# Designing a minibinder against a DUF433 domain-containing protein

The binder covers a surface of the DUF433 domain-containing protein where helices and loops set methionines and aromatic rings beside acidic glutamates. It is a 92-residue minibinder that meets this surface mainly through its second and third helices.

Target sequence: MVIVMRIEINDYIVSDSGICGGTPTFSGTRIMVWQVLEMLEGGMSVEEIISSFGVPLKKEHISAALNYAGIIAKGRDNVVIGIDR

Starting binder: QLFAEVNITDKQIDESIEAIVEVMTKNGVPEEAKEIFRNILKLLGKKRREFKFKKAYMLVDYIKNNFDVSPATIQALVEAVEAQHRAVAAQQ

Co-folded model of the target and the binder:
Amino acid sequence: MVIVMRIEINDYIVSDSGICGGTPTFSGTRIMVWQVLEMLEGGMSVEEIISSFGVPLKKEHISAALNYAGIIAKGRDNVVIGIDR
Amino acid sequence: QLFAEVNITDKQIDESIEAIVEVMTKNGVPEEAKEIFRNILKLLGKKRREFKFKKAYMLVDYIKNNFDVSPATIQALVEAVEAQHRAVAAQQ
């Protein structure tokens, strides 16, 4: 039995177990945050990424993806160590 | 191995993209999906002067999640990406 969960990571990013297996996506889409990060890593500009999909992404979505990546990169040890919250 | 970066020429990039797109066409993949796949991979290839098969797998996953494409078609696309990866690696 799988517990269906929806977590709003921030204003633009959601983890919903019914969407892409719970992988973080942009709210209202099936575009995964990691896919946008892959495009940025590949050298695409924000404008190129936004214009590449039929779904209306905005600069705020791209900014939110980078913020999320920064939290993950910084906070993994904090999640493990963050028992003492 | 599947995520290794391969340095190839602009001509090889275009050939690999079109070989995979041909498999998409034969399997009835919507034109919008093919256009997204082609355009993103061409942009990425030009910026880095290398074809990243990791990015091709990423876009197959995008198509799987955003278009109504059968599991059999997705399998065919994965195999097409893999075949291009092997073909390009053999030219190195």
């Amino acid at each position: 039995m799988v517990i269906v969960m929806r977590i709003e990571i921030n204003d633009y990013i959601v983890s919903d177990s019914g969407i892409c297996g719970g992988t973080p996506t942009f709210s209202g889409t099936r575009i995964m945050v990691w896919q946008v990060l892959e495009m940025l890593e590949g050298g695409m500009s924000v404008e190129e990424i936004i214009s590449s999909f039929g779904v209306p992404l905005k600069k705020e979505h791209i900014s939110a993806a980078l913020n999320y990546a920064g939290i993950i990169a910084k906070g993994r040890d904090n999640v493990v160590i963050g028992i003492d919250r | 191995q599947l995520f290794a970066e391969v340095n190839i020429t602009d001509k090889q990039i275009d050939e690999s993209i079109e070989a995979i797109v041909e498999v998409m066409t034969k399997n009835g993949v919507p034109e919008e999906a093919k256009e997204i796949f082609r355009n993103i991979l061409k942009l990425l290839g030009k910026k880095r002067r290398e074809f990243k098969f990791k990015k091709a797998y990423m876009l197959v996953d995008y198509i799987k999640n955003n278009f109504d494409v059968s599991p059999a078609t997705i399998q065919a696309l994965v195999e097409a990406v893999e075949a291009q990866h092997r073909a390009v690696a053999a030219q190195q």

Every structure and binding outcome here comes from a prediction model, and none is measured. Each round edits the parent, meaning the best design so far. Residues belong to the binder unless marked as the target's.

## Round 1

Q: What does Ile40Leu + Lys54Arg do to the starting design?

A: It is predicted to impair binding severely. In the parent, Ile40 on helix 2 rests against target Met44 and Ser52, while Lys54 on helix 3 forms a salt bridge with target Glu38. The variant cannot be placed reliably. Both edits preserve chemical class, so shape may matter at one or both sites.

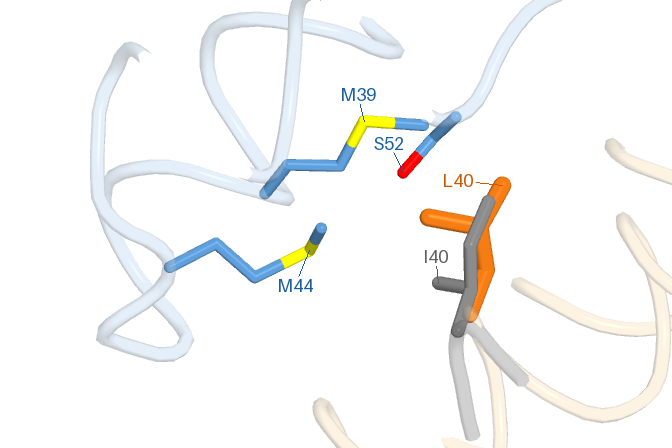
Ile40Leu beside target Met39, Met44 and Ser52, with the old side chain gray, the new one orange and target residues blue. Dashes in these pictures mark polar contacts in a single prediction; a bond that most other predictions lack is treated as absent in the text.

## Round 2

Q: How does Lys52Glu + Tyr62Gln fare?

A: It scores far below the parent. Lys52, in a loop, pairs with target Glu41, and Tyr62 on helix 3 lies against target Phe53. The variant's position is uncertain, but charge repulsion or the missing ring could each be responsible.

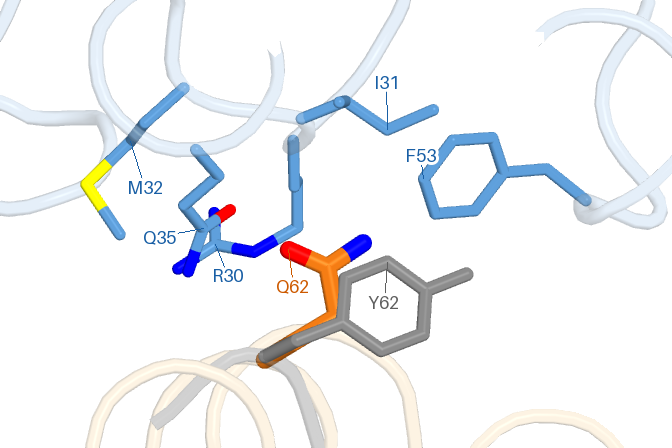
Tyr62Gln, overlaid on the parent's pose, near target Gln35 and Phe53.

## Round 3

Q: What follows from Ile36Ala + Asn65Leu?

A: The predicted effect is strongly negative. Ile36 on helix 2 only grazes target Ser52. Asn65 on helix 3 touches target Cys20 and makes a backbone hydrogen bond to target Arg30. No dependable complex emerges, and these contacts do not reveal which edit is costly.

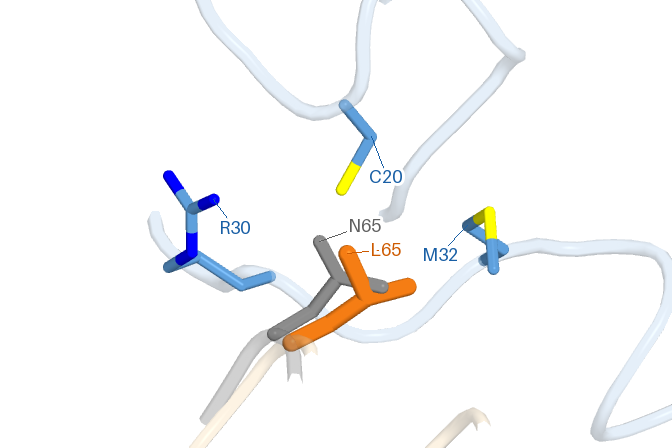
Asn65Leu with target Cys20, Arg30 and Met32.

## Round 4

Q: How does Leu43Phe compare with the parent?

A: It is far less likely to bind, by the model. Leu43 on helix 2 sits against target Met44 and Glu48. Phenylalanine keeps the site hydrophobic, yet no convincing pose results, which suggests that the rigid ring is too bulky here.

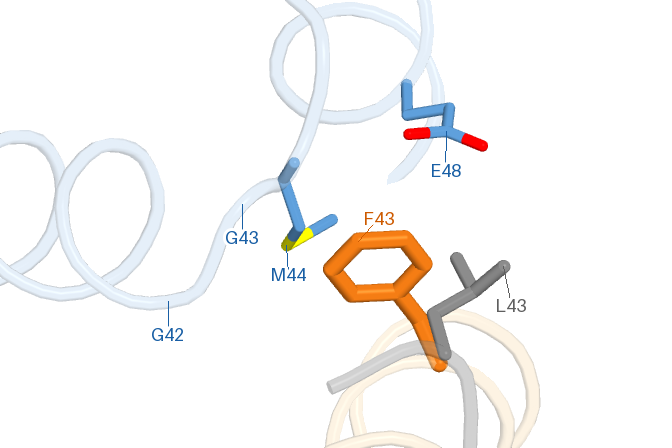
Leu43Phe near target Met44 and Glu48.

## Round 5

Q: What is the effect of Val6Leu + Asn65Phe?

A: The pair is predicted to improve binding, and the variant becomes the parent. Phe65 keeps the contact with target Cys20 and the backbone hydrogen bond to target Arg30, and also reaches target Met32. Elsewhere, Tyr62 gains packing against target Gln35, while Arg48 loses its packing against target Gly42.

Aromatic rings pack well against sulfur-containing side chains, and position 6 on helix 1 has no lasting target contact before or after. Phe65 is thus the likelier contributor, though neither edit is tested alone.

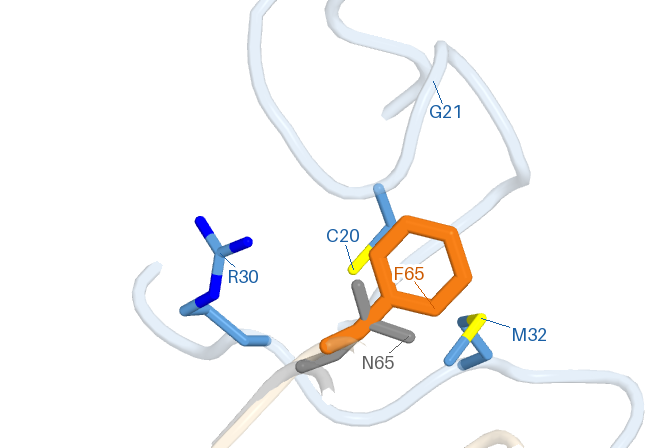
Asn65Phe among target Cys20, Gly21, Arg30 and Met32.

## Round 6

Q: Where does Lys47Met + Tyr62Phe rank?

A: It scores far below the parent. Lys47 on helix 2 touches target Gly43 and forms a salt bridge with target Glu48, while Tyr62 contacts target Gln35 and Phe53. The edits remove a charge and a hydroxyl, and either loss might explain why the model cannot settle on a complex.

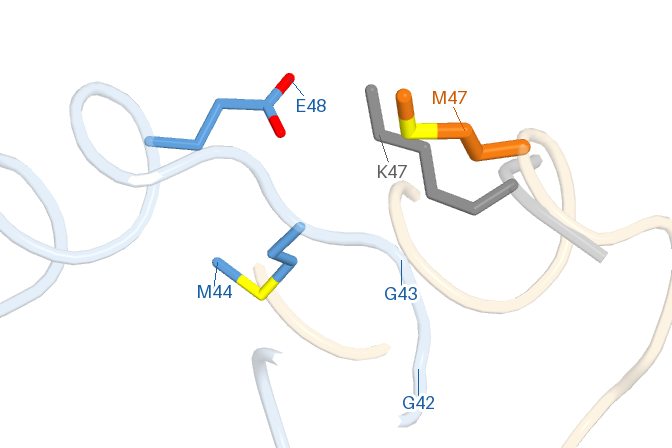
Lys47Met, superimposed on the parent's pose, near target Gly43, Met44 and Glu48.

## Round 7

Q: What happens with Lys52Tyr + Phe65Leu?

A: The predicted effect is large and negative. Tyrosine cannot reproduce the salt bridge from Lys52 to target Glu41, and leucine offers target Cys20 and Met32 less surface than a ring does. Without a trustworthy pose, both explanations remain inferences.

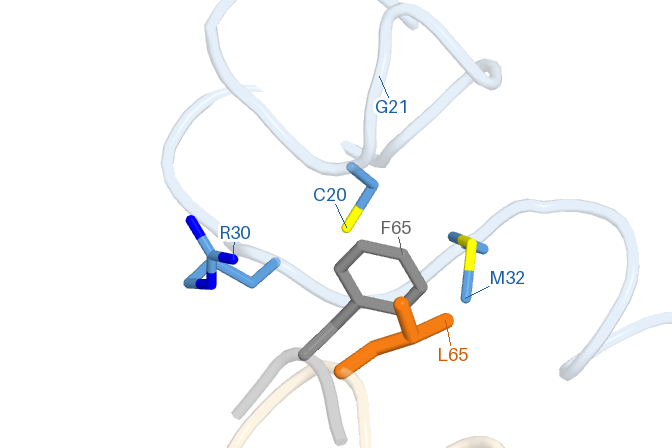
Phe65Leu beside target Cys20, Arg30 and Met32.

## Round 8

Q: How does the model judge Leu44Thr + Phe65Ile?

A: It finds the variant much less likely to bind. Leu44 on helix 2 covers target Gly42 and Met44, and Phe65 covers target Cys20 and Met32. Both replacements are smaller and beta-branched, which could weaken packing or the helices themselves. No clear arrangement emerges to show which.

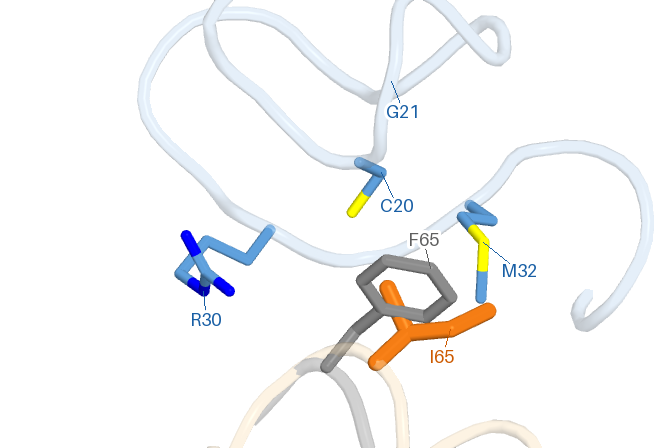
Phe65Ile beside target Cys20, Arg30 and Met32.

## Round 9

Q: What comes of Ile40Thr + Lys54Tyr?

A: The pair is predicted to impair binding greatly, leaving the binder's placement in doubt. Threonine brings polarity where Ile40 meets target Met44, and tyrosine removes the charge that pairs with target Glu38. Either could account for the drop.

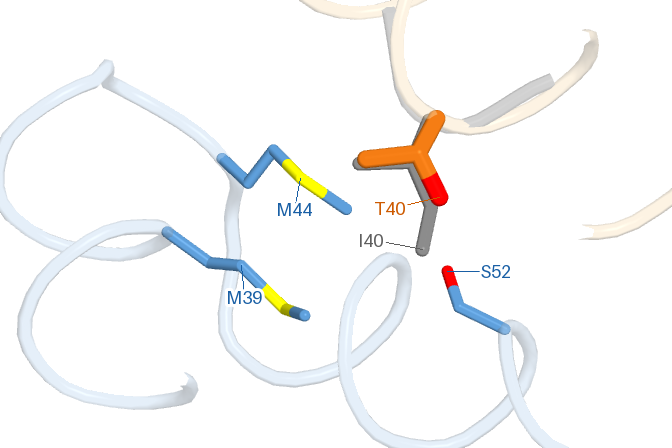
Ile40Thr, laid onto the parent's pose, with target Met39, Met44 and Ser52.

## Round 10

Q: What does Arg48Asn do?

A: It scores above the parent and is carried forward. Arg48 on helix 2 hydrogen-bonds to the backbone of target Glu41, whereas Asn48 bonds to the backbone of target Gly42. Lys47 also gains contact with target Met44. A short amide may suit this stretch of backbone better than a long, flexible arginine.

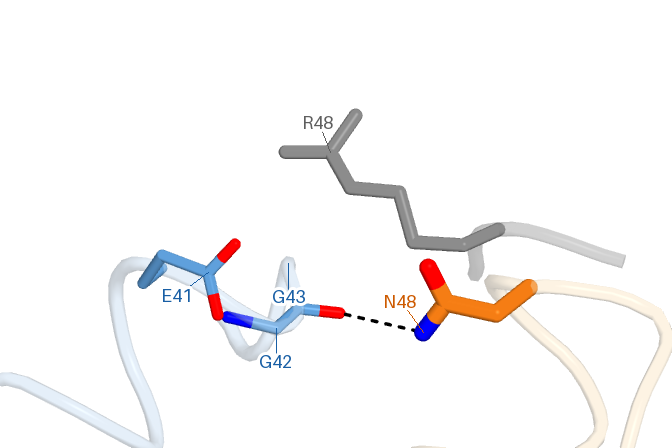
Arg48Asn alongside target Glu41, Gly42 and Gly43.

## Round 11

Q: How does Met58Tyr fare?

A: The predicted effect is strongly negative. Met58 on helix 3 nestles among target Trp34, Gln35, Glu38 and Met39. Tyrosine keeps the backbone hydrogen bond to target Gln35 but packs only against target Trp34 and Glu38. Asp61 also loses its hydrogen bond to target Gln35, although Ile40 gains contact with target Met39. Flexible methionine probably follows this surface in a way that a flat ring cannot.

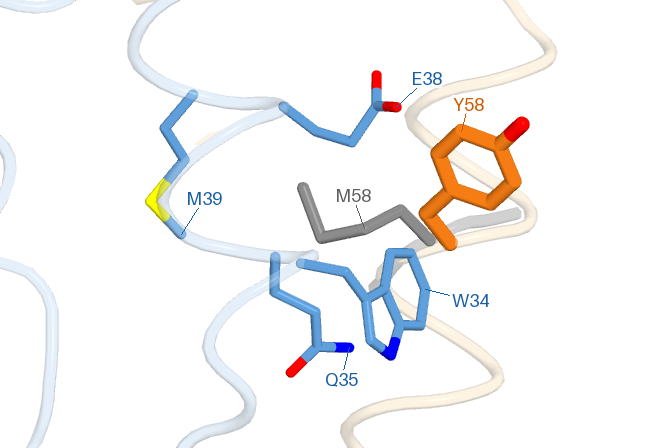
Met58Tyr among target Trp34, Gln35, Glu38 and Met39.

## Round 12

Q: What is the result of Lys47Leu + Met58Tyr?

A: The variant is far less likely to bind, by the model, and has no well-defined pose. Leucine cannot keep the salt bridge from Lys47 to target Glu48. Since Met58Tyr is damaging alone, however, this round says little about position 47.

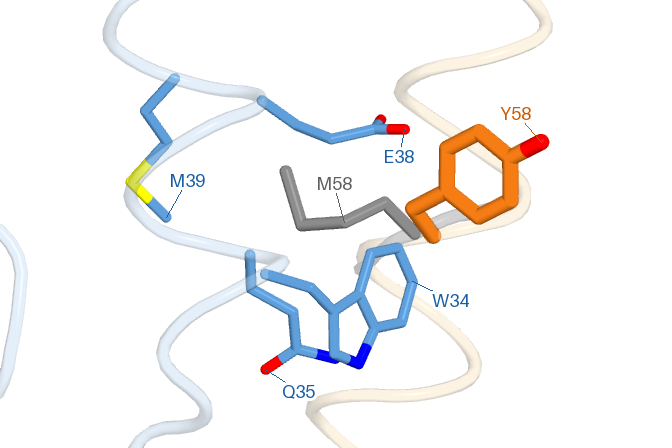
Met58Tyr, overlaid on the parent's pose, with target Trp34, Gln35, Glu38 and Met39.

## Round 13

Q: Where does Lys55Tyr rank?

A: It scores about level with the parent, which is retained. Lys55 on helix 3 forms salt bridges with target Glu38 and Glu41. Tyr55 lies against target Glu38 and Gly42 and hydrogen-bonds to target Glu41, which also gains a salt bridge from Lys54. The new contacts appear to offset those lost.

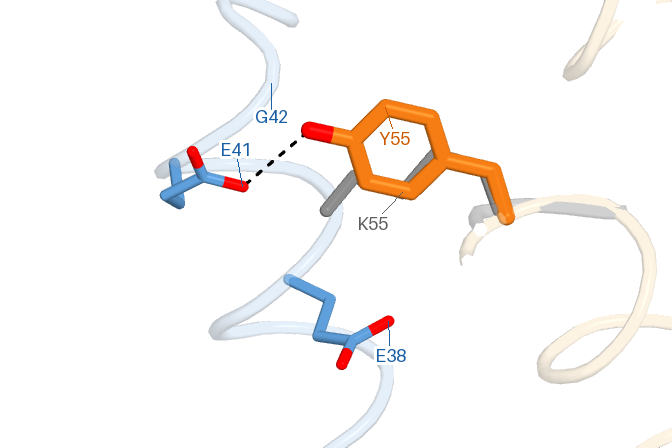
Lys55Tyr near target Glu38, Glu41 and Gly42.

## Round 14

Q: What follows from Leu43Ile + Phe67Tyr?

A: The predicted effect is positive, and both edits are kept. In this parent Leu43 touches only target Glu48, while Ile43 reaches target Met44 too. Target Met39 gains contact with Ile40 and loses it with Met58. Position 67, in a loop, makes no consistent target contact in either form. A better fit at position 43 is plausible, but the two edits' contributions cannot be separated.

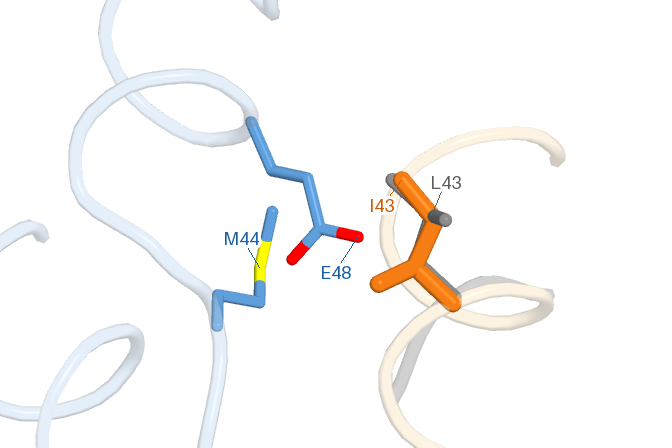
Leu43Ile near target Met44 and Glu48.

## Round 15

Q: How does Tyr62Glu compare with the parent?

A: It is predicted to impair binding sharply. Tyr62 leans on target Gln35 and Phe53, and with glutamate no reliable complex appears. Replacing a broad ring with a charge beside a hydrophobic target residue probably sacrifices packing and makes burial costly.

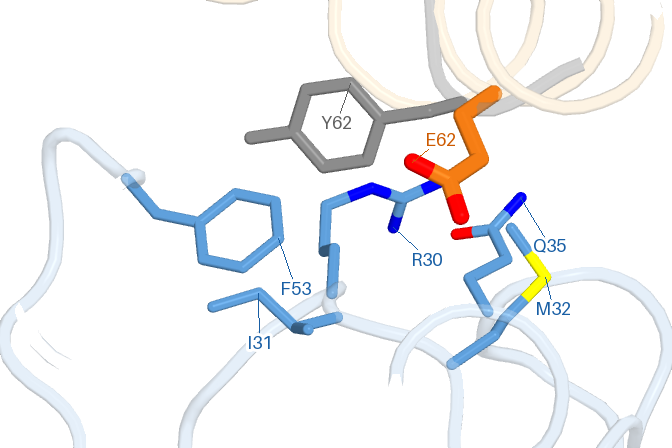
Tyr62Glu, superimposed on the parent's pose, near target Met32, Gln35 and Phe53.

## Round 16

Q: What happens with Asn48Ser + Lys55Leu?

A: It scores far below the parent, with its pose unresolved. Serine may be too short to reach the backbone of target Gly42. Leucine, unlike lysine or tyrosine, offers no polar group to target Glu38 or Glu41. Either change could be to blame.

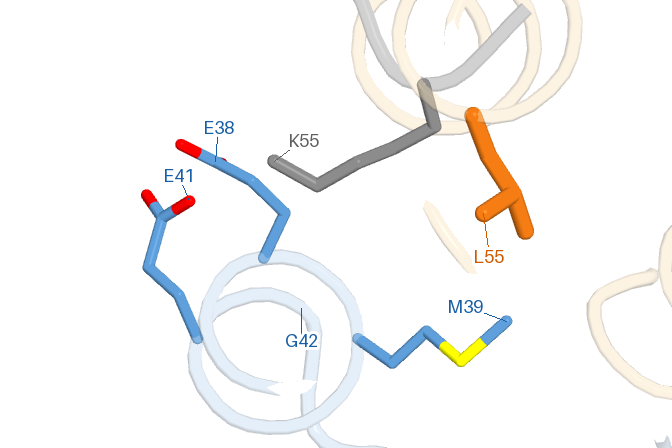
Lys55Leu near target Glu38, Glu41 and Gly42.

## Round 17

Q: What is the effect of Ile40Ser + Asn48His?

A: The variant is much less likely to bind, by the model. Ile40 now contacts target Met39, Met44, Ser52 and Phe53, a mostly hydrophobic patch that small, polar serine would cover poorly. Histidine might also disrupt the hydrogen bond to target Gly42. The model gives no firm structure to check either idea.

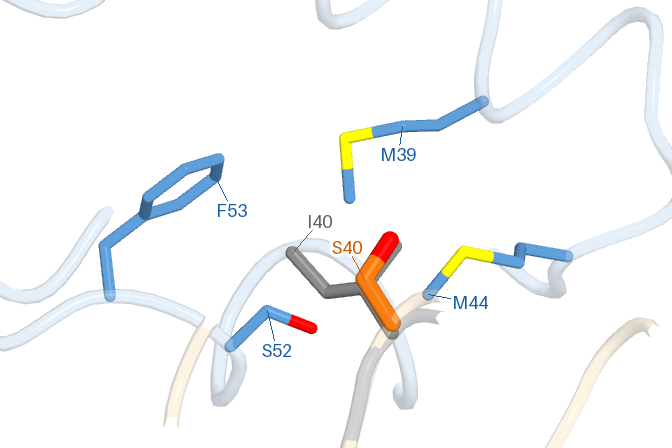
Ile40Ser, laid onto the parent's pose, with target Met39, Met44, Ser52 and Phe53.

## The resulting design

The best design comes from round 14 and carries Val6Leu + Leu43Ile + Arg48Asn + Asn65Phe + Phe67Tyr. It scores far above the start, and its interface is predicted with confidence.

Final binder: QLFAELNITDKQIDESIEAIVEVMTKNGVPEEAKEIFRNILKILGKKNREFKFKKAYMLVDYIKFNYDVSPATIQALVEAVEAQHRAVAAQQ

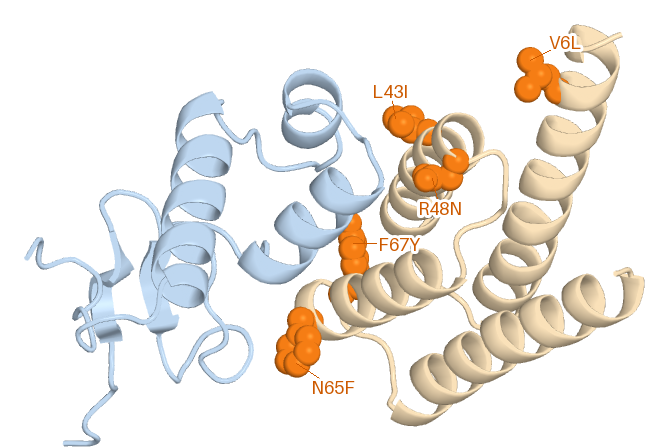
The whole final complex, with the target pale blue, the binder pale orange and side chains that differ from the start as orange spheres.

## What this target wants from a binder

On helix 2, the predictions favor aliphatic side chains around target Met44: Ile40, Ile43 and Leu44. Beside them, Asn48 offers a short hydrogen-bonding group to the backbone of target Gly42.

On helix 3, they favor flexible Met58 against target Trp34, Gln35 and Glu38, with Tyr62 against target Phe53 and Phe65 against target Cys20 and Met32. Asp61 and Asn66, never varied, hydrogen-bond to target Gln35 and Arg30 respectively.

The target's glutamates are met by Lys47, Lys54 and Lys55, although tyrosine serves about as well at position 55.

The clearest things to avoid, each tested alone, are phenylalanine at binder position 43, tyrosine at 58 and glutamate at 62. The predictions also disfavor variants with small polar residues at 40 or 44, aliphatic residues at 65, or nonpolar replacements for the interface lysines, but that evidence comes from paired edits and is less certain.